Substitutions in an antibody Fv modelled against cold shock protein CspA

The target is CspA from Rhodobacterales, a member of a family of small proteins that bind single-stranded nucleic acids. The site is a face of its beta sheet, where exposed aromatic side chains lie among charged and polar ones, together with the neighbouring loops.

Target sequence: MPSGTVKWFNTTKGYGFIEPDEGGKDVFVHISQVERSGLTGLSDNMKVGYELTEGRDGRQMAGDIRPL

Starting Fv: VH: QVQLVQSGSEVKKPGASVTVSCKASGYTFTDHFIHWVRQAPGQGLEWIGWIIMDFDIANYGQKFEDRVSMTRETSISTAYMELRSLRSDDTAVYYCLTVPRTNYDFRMYWGQGTLVTVSS VL: DIQMTQSPSTLSASVGDRVTITCRASQTIRNYLAWYQQKPGKAPNILIYKASNLANGVPARFSGGGSGTEFTLTISGLQPDDFATYYCQQDKSEYYTFGQGTKVEIK

Backbone model:
């Protein structure tokens, strides 16, 4: 299961990025996926687990987000 | 080799707008930000904002948020920066640069720069 | 915004010297710091990414150190090609910021 650290998240703009623990591209996270995960937002430097999912435009993003 | 080629220099009057283009060649943009940075004569570097090339998301520095728009046309590998309501202190060389989104690839390519002169 | 402060603003040195430039962040940026070199009339080039990683093609005499709020760029054995202006830049936050620059001049 993928895990990483929230690099930053802007609740007003509704997006941010997670730095994956295993390396690779920073993972885009949209507030809609945060809310579907039962969260109101993400804090900078927060450790999270997540799954890669596909957004409306076909781009991969983080979903099923869990605080670790 | 990767090249970022910017549009030519511009001379503008206060109150006008300018659009600078940045075209990449030898390269596919799917995993990169395009950043815009400026440098006034004799001054340091100032970040303006970035756009994600694989979708229409842009983020602007707070100083510029009311006056700047960044767009892209992925089919021709080109990013655009428009700066509106120009003032004399917007005179600068404007650079685009690519920044990878990965922890492993820090290859960064700068455009040649575009001089924008704002004078009455 | 995260403020980045470089010191010194100007540094005079001779070929062969070991020089150190510091960069301080107004809050922790962990290791999200880059160093750039800029020569007059040219675009900057990256030297160091993620605080300590040497960019491809950059000579081994350049090294980066530090984490959190305090960072260094060191040039061991200064060469004529190294007289330039150096900038640090943080990429921790959604708003990227640069240090004011350090000009390295020949003594």
């Amino acid at each position: 299961m993928p895990s990483g650290t929230v690099k930053w998240f802007n609740t007003t703009k509704g997006y941010g990025f997670i730095e994956p623990d295993e390396g690779g591209k920073d993972v885009f996270v949209h507030i809609s996926q945060v809310e579907r995960s039962g969260l109101t937002g993400l804090s900078d430097n927060m450790k999270v687990g997540y799954e890669l999912t596909e957004g409306r435009d076909g781009r991969q993003m983080a979903g099923d987000i869990r605080p670790l | 080799q990767v090249q970022l080629v910017q549009s030519g220099s511009e001379v503008k009057k206060p109150g006008a707008s300018v659009t600078v283009s940045c075209k990449a060649s030898g390269y596919t943009f799917t995993d990169h930000f395009i950043h815009w940075v400026r440098q006034a004569p004799g001054q340091g570097l100032e970040w303006i904002g970035w756009i994600i090339m694989d979708f229409d998301i842009a983020n602007y520095g707070q100083k510029f948020e009311d006056r700047v728009s960044m767009t892209r046309e992925t089919s021709i590998s080109t990013a655009y920066m428009e700066l509106r309501s120009l003032r004399s202190d917007d005179t600068a060389v404007y650079y685009c640069l690519t920044v990878p989104r990965t922890n492993y690839d820090f290859r960064m390519y700068w455009g040649q720069g575009t001089l924008v002169t704002v004078s009455s | 915004d995260i403020q980045m402060t470089q010191s010194p603003s100007t540094l005079s040195a001779s070929v062969g010297d070991r020089v150190t430039i510091t960069c301080r962040a107004s809050q922790t940026i962990r290791n999200y710091l880059a160093w750039y070199q800029q020569k007059p009339g040219k675009a900057p080039n990256i030297l160091i990414y993620k605080a300590s990683n040497l960019a491809n093609g950059v000579p081994a005499r350049f090294s980066g150190g530090g984490s959190g709020t305090e960072f260094t760029l060191t040039i061991s054995g200064l060469q004529p090609d190294d007289f330039a202006t150096y900038y640090c830049q943080q990429d921790k936050s959604e708003y990227y910021t640069f240090g004011q620059g350090t000009k390295v001049e020949i003594k």

All structures and effects described here come from prediction rather than measurement, and real binding may differ. Numbering is sequential along each chain shown. Binder residues are labelled heavy or light, and unlabelled residues belong to the target. Each variant is built on and compared with the incumbent, the best design up to that point.

At the start, heavy F33, W50, F55 and I57 lie against the target's aromatic Y15, F17 and F28. The light chain makes largely polar contacts with K7, N10, K13 and E19.

The first variant combines heavy F55→Y in CDR-H2 with heavy P100→S and Y104→R in CDR-H3. Of the old residues, only heavy F55 has a steady contact, with F28. The variant is predicted to bind more tightly and becomes the incumbent. The tyrosine keeps the ring contact with F28, the other new residues make no steady contact, and light D91 gains a salt bridge to K7. These contacts do not reveal which substitution helps.

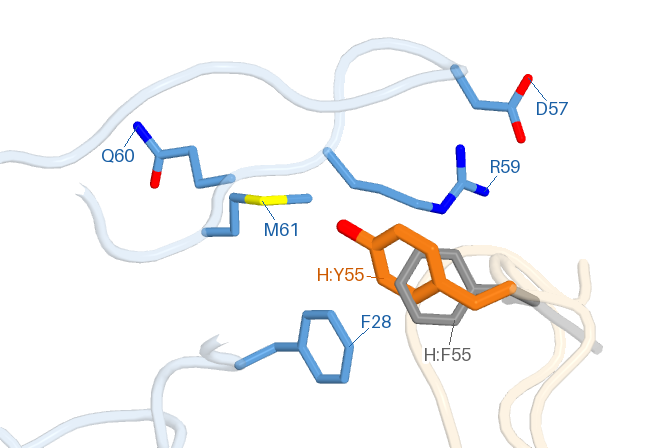
Heavy F55→Y near F28, R59 and Q60, with the old side chain gray, the new one orange and target residues blue. Each close-up shows one of several predicted models, with close polar atoms joined by dashes; the description keeps to bonds found in a majority of the models.

Heavy N103→Y is next paired with light E94→P in CDR-L3. The asparagine has no steady partner, whereas the glutamate rests against W8 and N10, hydrogen-bonds to N10 and forms a salt bridge with K13. The predicted loss is large, and neither substitution is kept. The model cannot place this Fv with confidence. Proline lacks the glutamate's charge and constrains the backbone, making it the likelier cause.

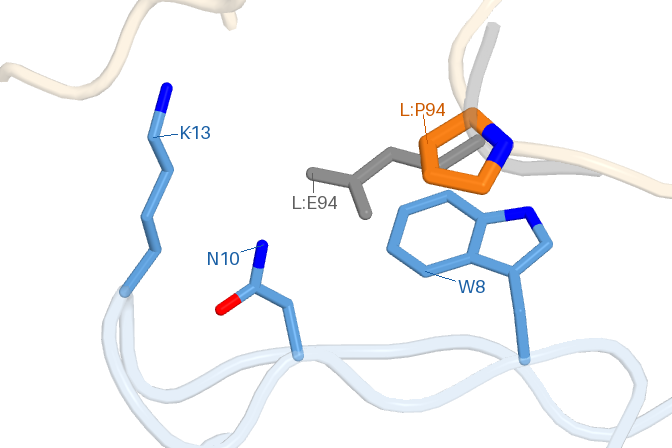
Light E94→P with W8, N10 and K13.

Heavy N103→Y returns with heavy T102→N and light Y32→F. Neither old heavy residue holds the target steadily, while light Y32 in CDR-L1 lies against K7 and E19 and hydrogen-bonds to E19. The modelled interaction gets stronger, and all three substitutions pass into the incumbent. Heavy N102 now meets G24 and K25, heavy Y103 forms a backbone-to-backbone hydrogen bond with G24, and heavy R104 reaches G24 and the backbone of E22. Heavy Y55 also gains contact with R59. Light F32 keeps its packing without the hydrogen bond. The gain plausibly comes from CDR-H3 settling onto the target loop, whose glycines leave the backbone accessible.

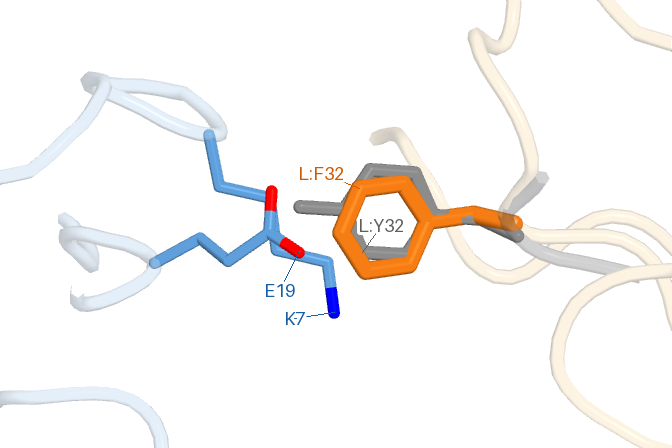
Light Y32→F beside K7 and E19.

Heavy M53→P alters a CDR-H2 residue with no steady contact, and the accompanying heavy N102→R replaces the asparagine lying on G24 and K25. This pair is predicted to weaken binding greatly and is dropped. Neither new residue engages the target, and heavy D31 and R101 lose their hold on K25. A long cation may be unwelcome beside that lysine, although the proline could also distort CDR-H2.

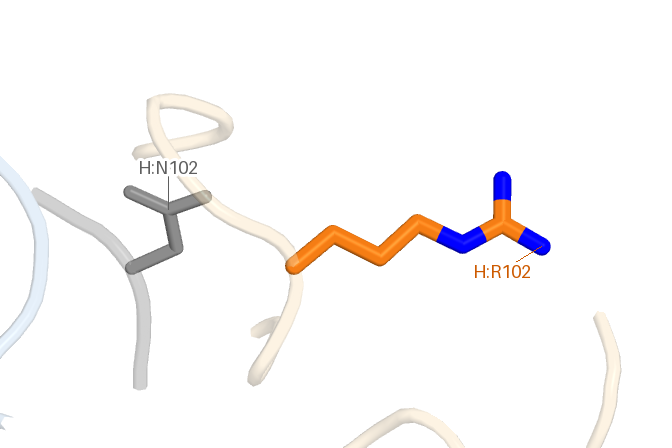
Heavy N102→R, with the old binder laid onto the new pose and no target residue close enough to draw.

The next variant carries heavy D31→R, light D91→L and light E94→L. Heavy D31 in CDR-H1 forms a salt bridge with K25, light D91 bonds to K7 through its backbone, and light E94 holds W8, N10 and K13. The Fv is predicted to bind far more weakly, so the incumbent stands. No reliable pose emerges. Each substitution removes an acid near a target lysine, which suggests a loss of charge complementarity.

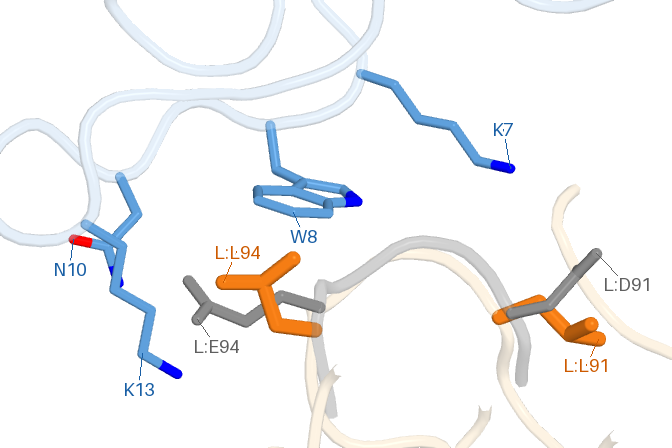
Light E94→L and D91→L with K7, W8, N10 and K13, the variant laid onto the earlier design's pose.

Heavy R101→W and R104→E both replace CDR-H3 arginines. The former lies against the like-charged K25 and hydrogen-bonds to the backbone of D26, and the latter contacts G24 and the backbone of E22. The result is a predicted loss, and the arginines stay. The tryptophan rests on G24, the glutamate finds no partner, and heavy N102 and Y103 lose their contacts with G24. Relieving the like-charge contact apparently does not make up for losing hydrogen bonds to the target backbone.

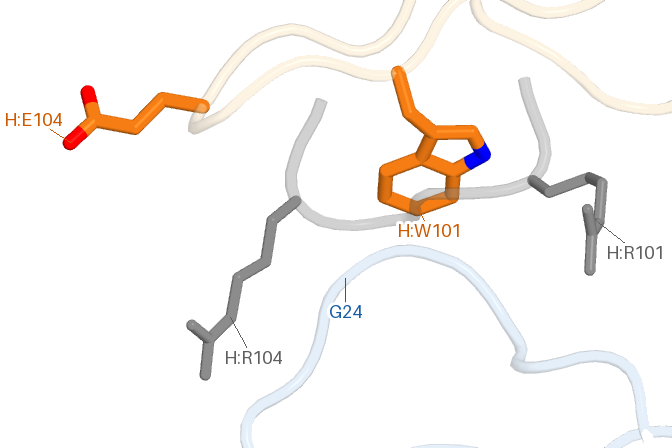
Heavy R101→W and R104→E near G24, with the old binder laid onto the new pose.

Heavy R104→G removes the side chain that reaches E22 and G24, while light E94→P removes the one serving W8, N10 and K13. Together they are predicted to be very harmful and are not retained. The pose shifts, the glycine makes no steady contact, and the proline touches only W8. New salt bridges from heavy D54 to R59 and light D91 to K7 seem a poor exchange for polar contacts in two separate regions.

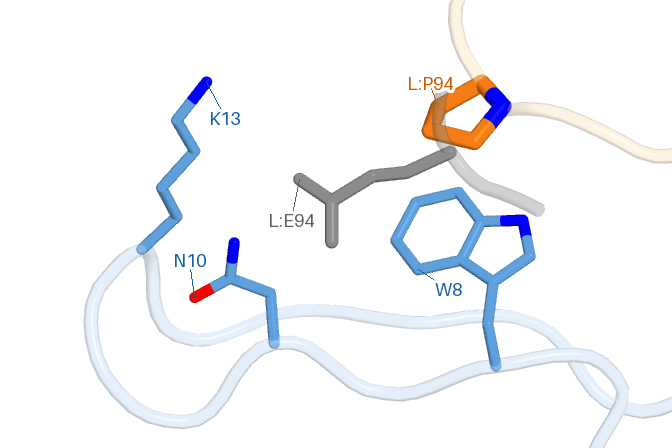
Light E94→P alongside W8, N10 and K13.

Heavy R101→E, light R30→V and light E94→S follow. Heavy R101 contacts K25 and D26, and light E94 contacts W8, N10 and K13. Light R30 in CDR-L1 lies on T5, forms a salt bridge with E19 and hydrogen-bonds to N45. The modelled interaction gets much weaker, leaving the incumbent in place. The new glutamate only grazes G24 and K25, despite a charge that should suit the lysine. The valine scarcely reaches N45, and the serine keeps only W8. These shorter side chains probably cannot span the distances to the old partners.

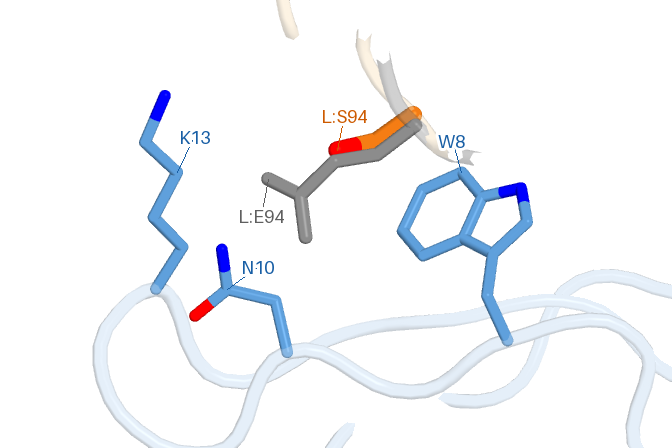
Light E94→S with W8, N10 and K13.

Heavy Y55→F, N102→T and R104→Y restore three starting residues. In the incumbent, heavy Y55 lies on F28 and R59 and hydrogen-bonds to the backbone of Q60, while heavy N102 and R104 hold the loop from E22 to K25. The reversion is predicted to weaken binding and is discarded. The phenylalanine keeps only F28, the other two lose contact, and the backbone bond from heavy Y103 to G24 disappears. That bond thus seems to depend on its surroundings, though the tyrosine hydroxyl at heavy 55 may matter too.

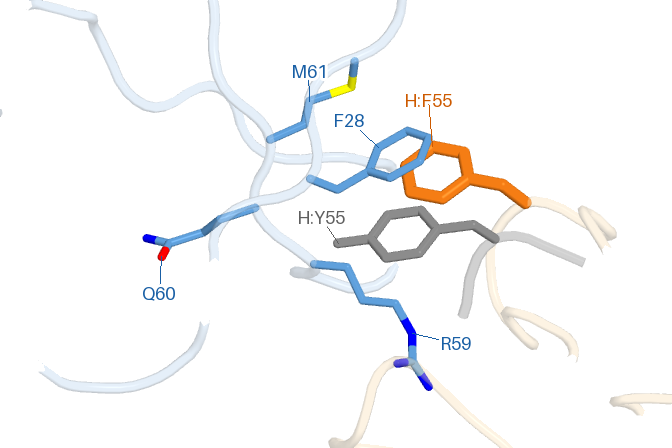
Heavy Y55→F among F28, R59, Q60 and M61.

Light R30→N, D91→L and S93→I change CDR-L1 and CDR-L3 together. The arginine engages T5, E19 and N45, the aspartate's backbone bonds to K7, and the serine brushes W8. A large predicted loss rules the set out. The asparagine still bonds to N45 but misses T5 and E19, the leucine preserves the backbone bond, and the isoleucine just reaches D44. CDR-H3 also loosens from G24. Losing the salt bridge to E19 is a plausible cause, as is removing an acid near K7.

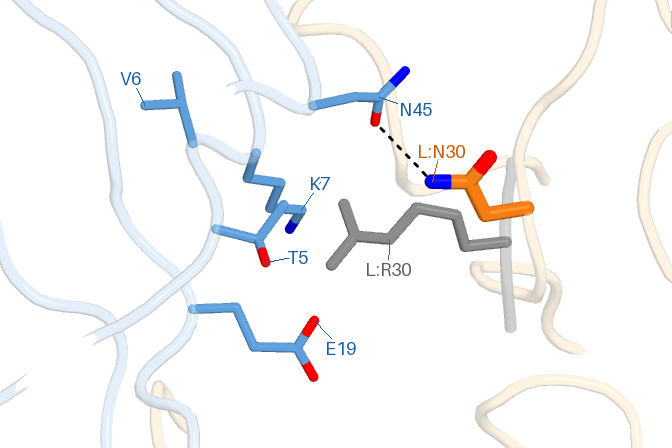
Light R30→N with T5, K7, E19 and N45.

In CDR-H2, heavy D54→G replaces a residue whose backbone bonds to R59, and heavy Y55→D replaces the ring that contacts F28, R59 and Q60. This variant is predicted to bind more weakly and is set aside. The glycine lightly touches D57 and the new aspartate forms a salt bridge with R59, but the pose shifts. Heavy W50 leaves W8, and CDR-H3 loses contacts with G24. An ion pair appears not to replace aromatic packing on F28.

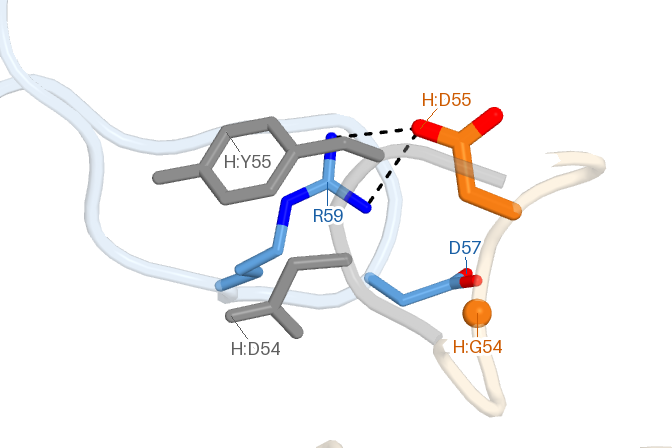
Heavy Y55→D and D54→G near D57 and R59, with the old binder laid onto the new pose.

The same positions take heavy D54→N and Y55→I, joined by heavy F33→L in CDR-H1. Besides the contacts with F28, R59 and Q60, this affects a slight one between heavy F33 and F17. The combination is predicted to be harmful, and the incumbent is unchanged. The isoleucine still packs against F28 but has no bond to Q60, and the asparagine and leucine make only glancing contacts around R59. Heavy D31 and R101 lose packing with K25. Hydrophobic contact with F28 may be only part of what heavy Y55 supplies.

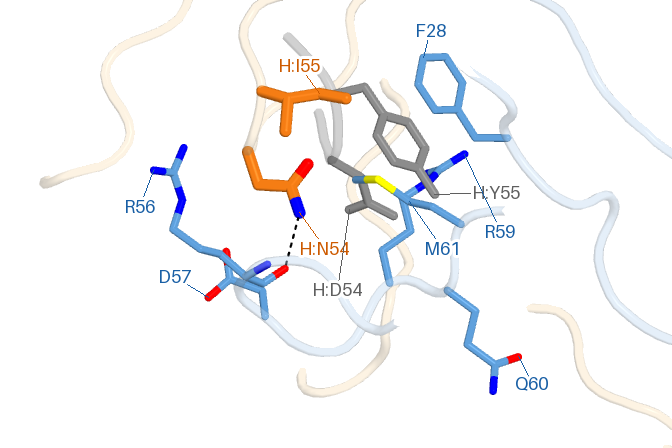
Heavy Y55→I and D54→N with F28, D57, R59 and Q60.

Another variant brings together heavy D54→I, N59→Q and Y103→H. The old residues hydrogen-bond to R59, K13 and G24, respectively. Predicted binding is much weaker, and none is adopted. The isoleucine lies against R59 and the glutamine both bonds to and packs against K13, but the histidine has no steady contact. Heavy N102 loses G24, heavy R104 loses E22, and framework residue heavy E65 loses a salt bridge to K13. Release of the target loop may explain much of the loss.

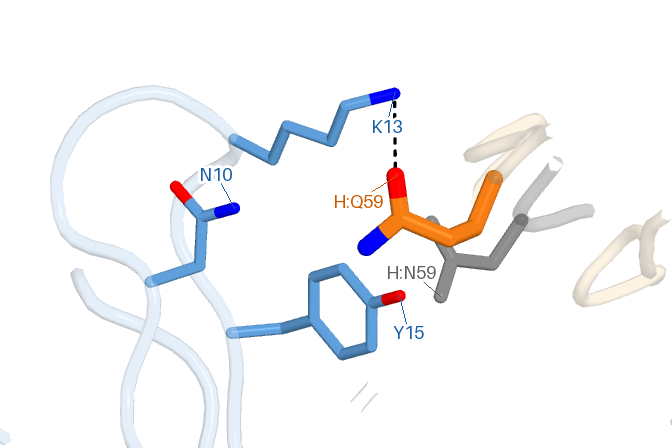
Heavy N59→Q beside N10, K13 and Y15.

Heavy I52→L in CDR-H2 is combined with light A55→H in CDR-L2. The isoleucine only skims F17, and the alanine has no steady contact. The pair is predicted to strengthen binding and joins the incumbent. The leucine packs against F17, while the histidine makes no steady contact. Moving the branch point outward probably lets the side chain fit the aromatic ring better, although an indirect effect of the histidine cannot be excluded.

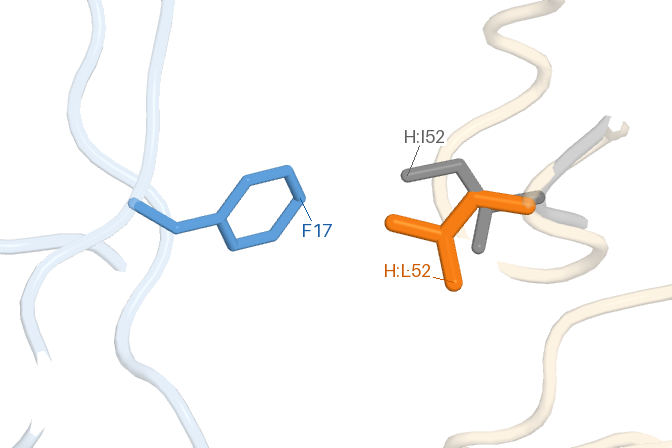
Heavy I52→L next to F17.

Heavy H32→Y, at a CDR-H1 position without a steady partner, accompanies light E94→P, which again replaces the contact with W8, N10 and K13. The predicted loss is large, and both are rejected. The tyrosine does not engage the target, and the proline retains only W8. Packing by heavy W50 on F17, light R30 on T5 and light K92 on K7 also goes. Every replacement of light E94 has come with a large predicted loss, which implicates this position even though it never changes alone.

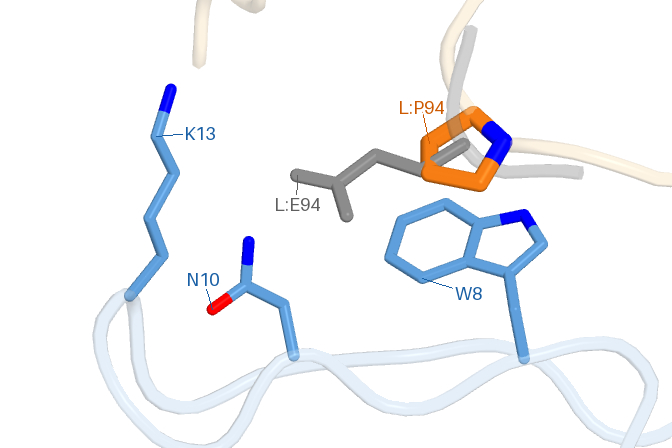
Light E94→P near W8, N10 and K13.

Heavy Y103→H, heavy R104→N and light Y95→F come next. Heavy Y103 now bonds to K7 as well as G24 and lies on D26, heavy R104 holds E22 and G24, and light Y95 hydrogen-bonds to K13. The modelled interaction gets weaker, so the incumbent remains. The histidine keeps G24 and bonds to D26 but misses K7. The asparagine touches G23 instead of E22, and the phenylalanine hardly meets K13, which also loses heavy E65. The cost probably reflects shorter reach and missing hydroxyls.

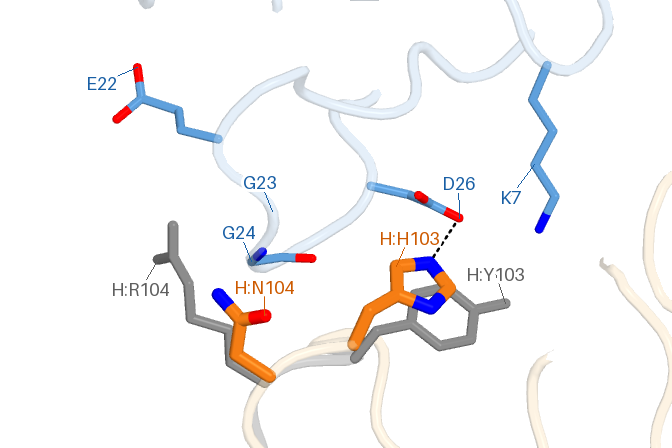
Heavy Y103→H and R104→N with K7, E22, G23, G24 and D26.

Heavy N59→L replaces a hydrogen-bond partner of K13, while light I29→V and N31→S alter CDR-L1 residues with no steady contact. The set is predicted to be harmless but brings no clear gain and is not carried forward. The leucine packs against K13, and the new light residues still lack steady contacts. Light E94 loses its salt bridge to K13, and light Y95 loses its hydrogen bond. Packing along the lysine may compensate, and the value of light E94 may lie as much with W8 and N10.

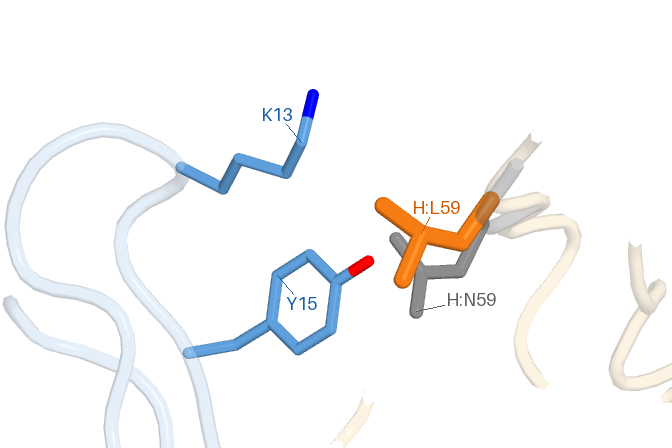
Heavy N59→L with K13 and Y15.

Light R30→F and F32→N move the aromatic ring within CDR-L1. The arginine contacts T5, E19 and N45, and the old phenylalanine lies on K7 and E19. The variant is predicted to bind far more weakly and is not kept. The new phenylalanine meets only N45, the asparagine is barely in reach of K7 and E19, and CDR-H3 again loses contacts with G24. E19 loses both a counter-charge and a covering ring, which likely accounts for the result.

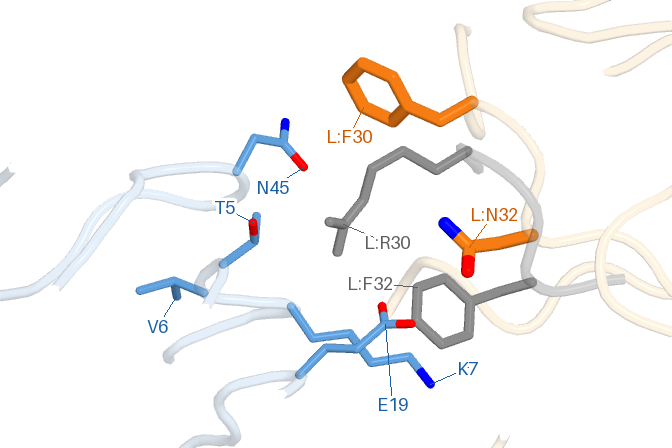
Light R30→F and F32→N with T5, K7, E19 and N45.

The best design overall carries heavy I52→L, F55→Y, P100→S, T102→N, N103→Y and Y104→R, with light Y32→F and A55→H. Its modelled interface is confident, and it is predicted to bind far more tightly than the starting Fv.

Final Fv: VH: QVQLVQSGSEVKKPGASVTVSCKASGYTFTDHFIHWVRQAPGQGLEWIGWILMDYDIANYGQKFEDRVSMTRETSISTAYMELRSLRSDDTAVYYCLTVSRNYRDFRMYWGQGTLVTVSS VL: DIQMTQSPSTLSASVGDRVTITCRASQTIRNFLAWYQQKPGKAPNILIYKASNLHNGVPARFSGGGSGTEFTLTISGLQPDDFATYYCQQDKSEYYTFGQGTKVEIK

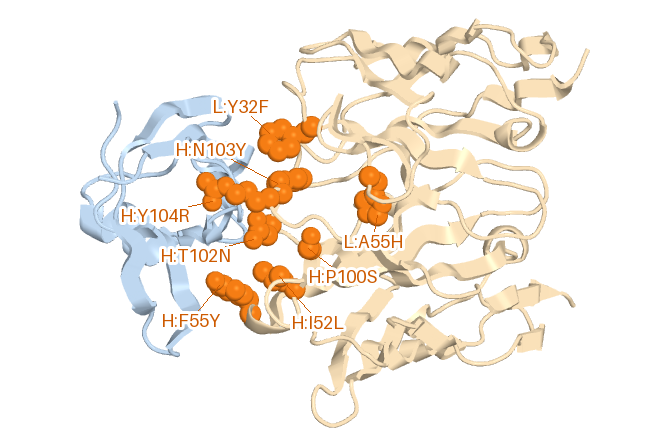
The whole final complex, with the target pale blue, the binder pale orange and side chains that differ from the start as orange spheres.

Because every variant changes several residues, preferences at single positions remain inferences. The predictions favor aromatic and hydrophobic cover for W8, Y15, F17 and F28, supplied by heavy F33, W50, L52, Y55 and I57, with the tyrosine also bonding to the backbone of Q60. They favor a CDR-H3 that follows the loop from E22 to D26, using arginines at heavy 101 and 104 as long hydrogen-bond donors, with asparagine at 102 and tyrosine at 103. Nearby, the acidic heavy D31 pairs with K25.

On the light chain, the predictions favor glutamate at 94 against W8, N10 and K13, arginine at 30 opposite E19, and an aromatic ring at 32 over K7 and E19. Heavy 59 and light 29 and 31 appear tolerant of the changes tried. They disfavor proline, leucine or serine at light 94, uncharged residues at light 30, removal of the acids near the target's lysines, and changes that trade away heavy Y55 or draw CDR-H3 off G24, even when a new salt bridge forms.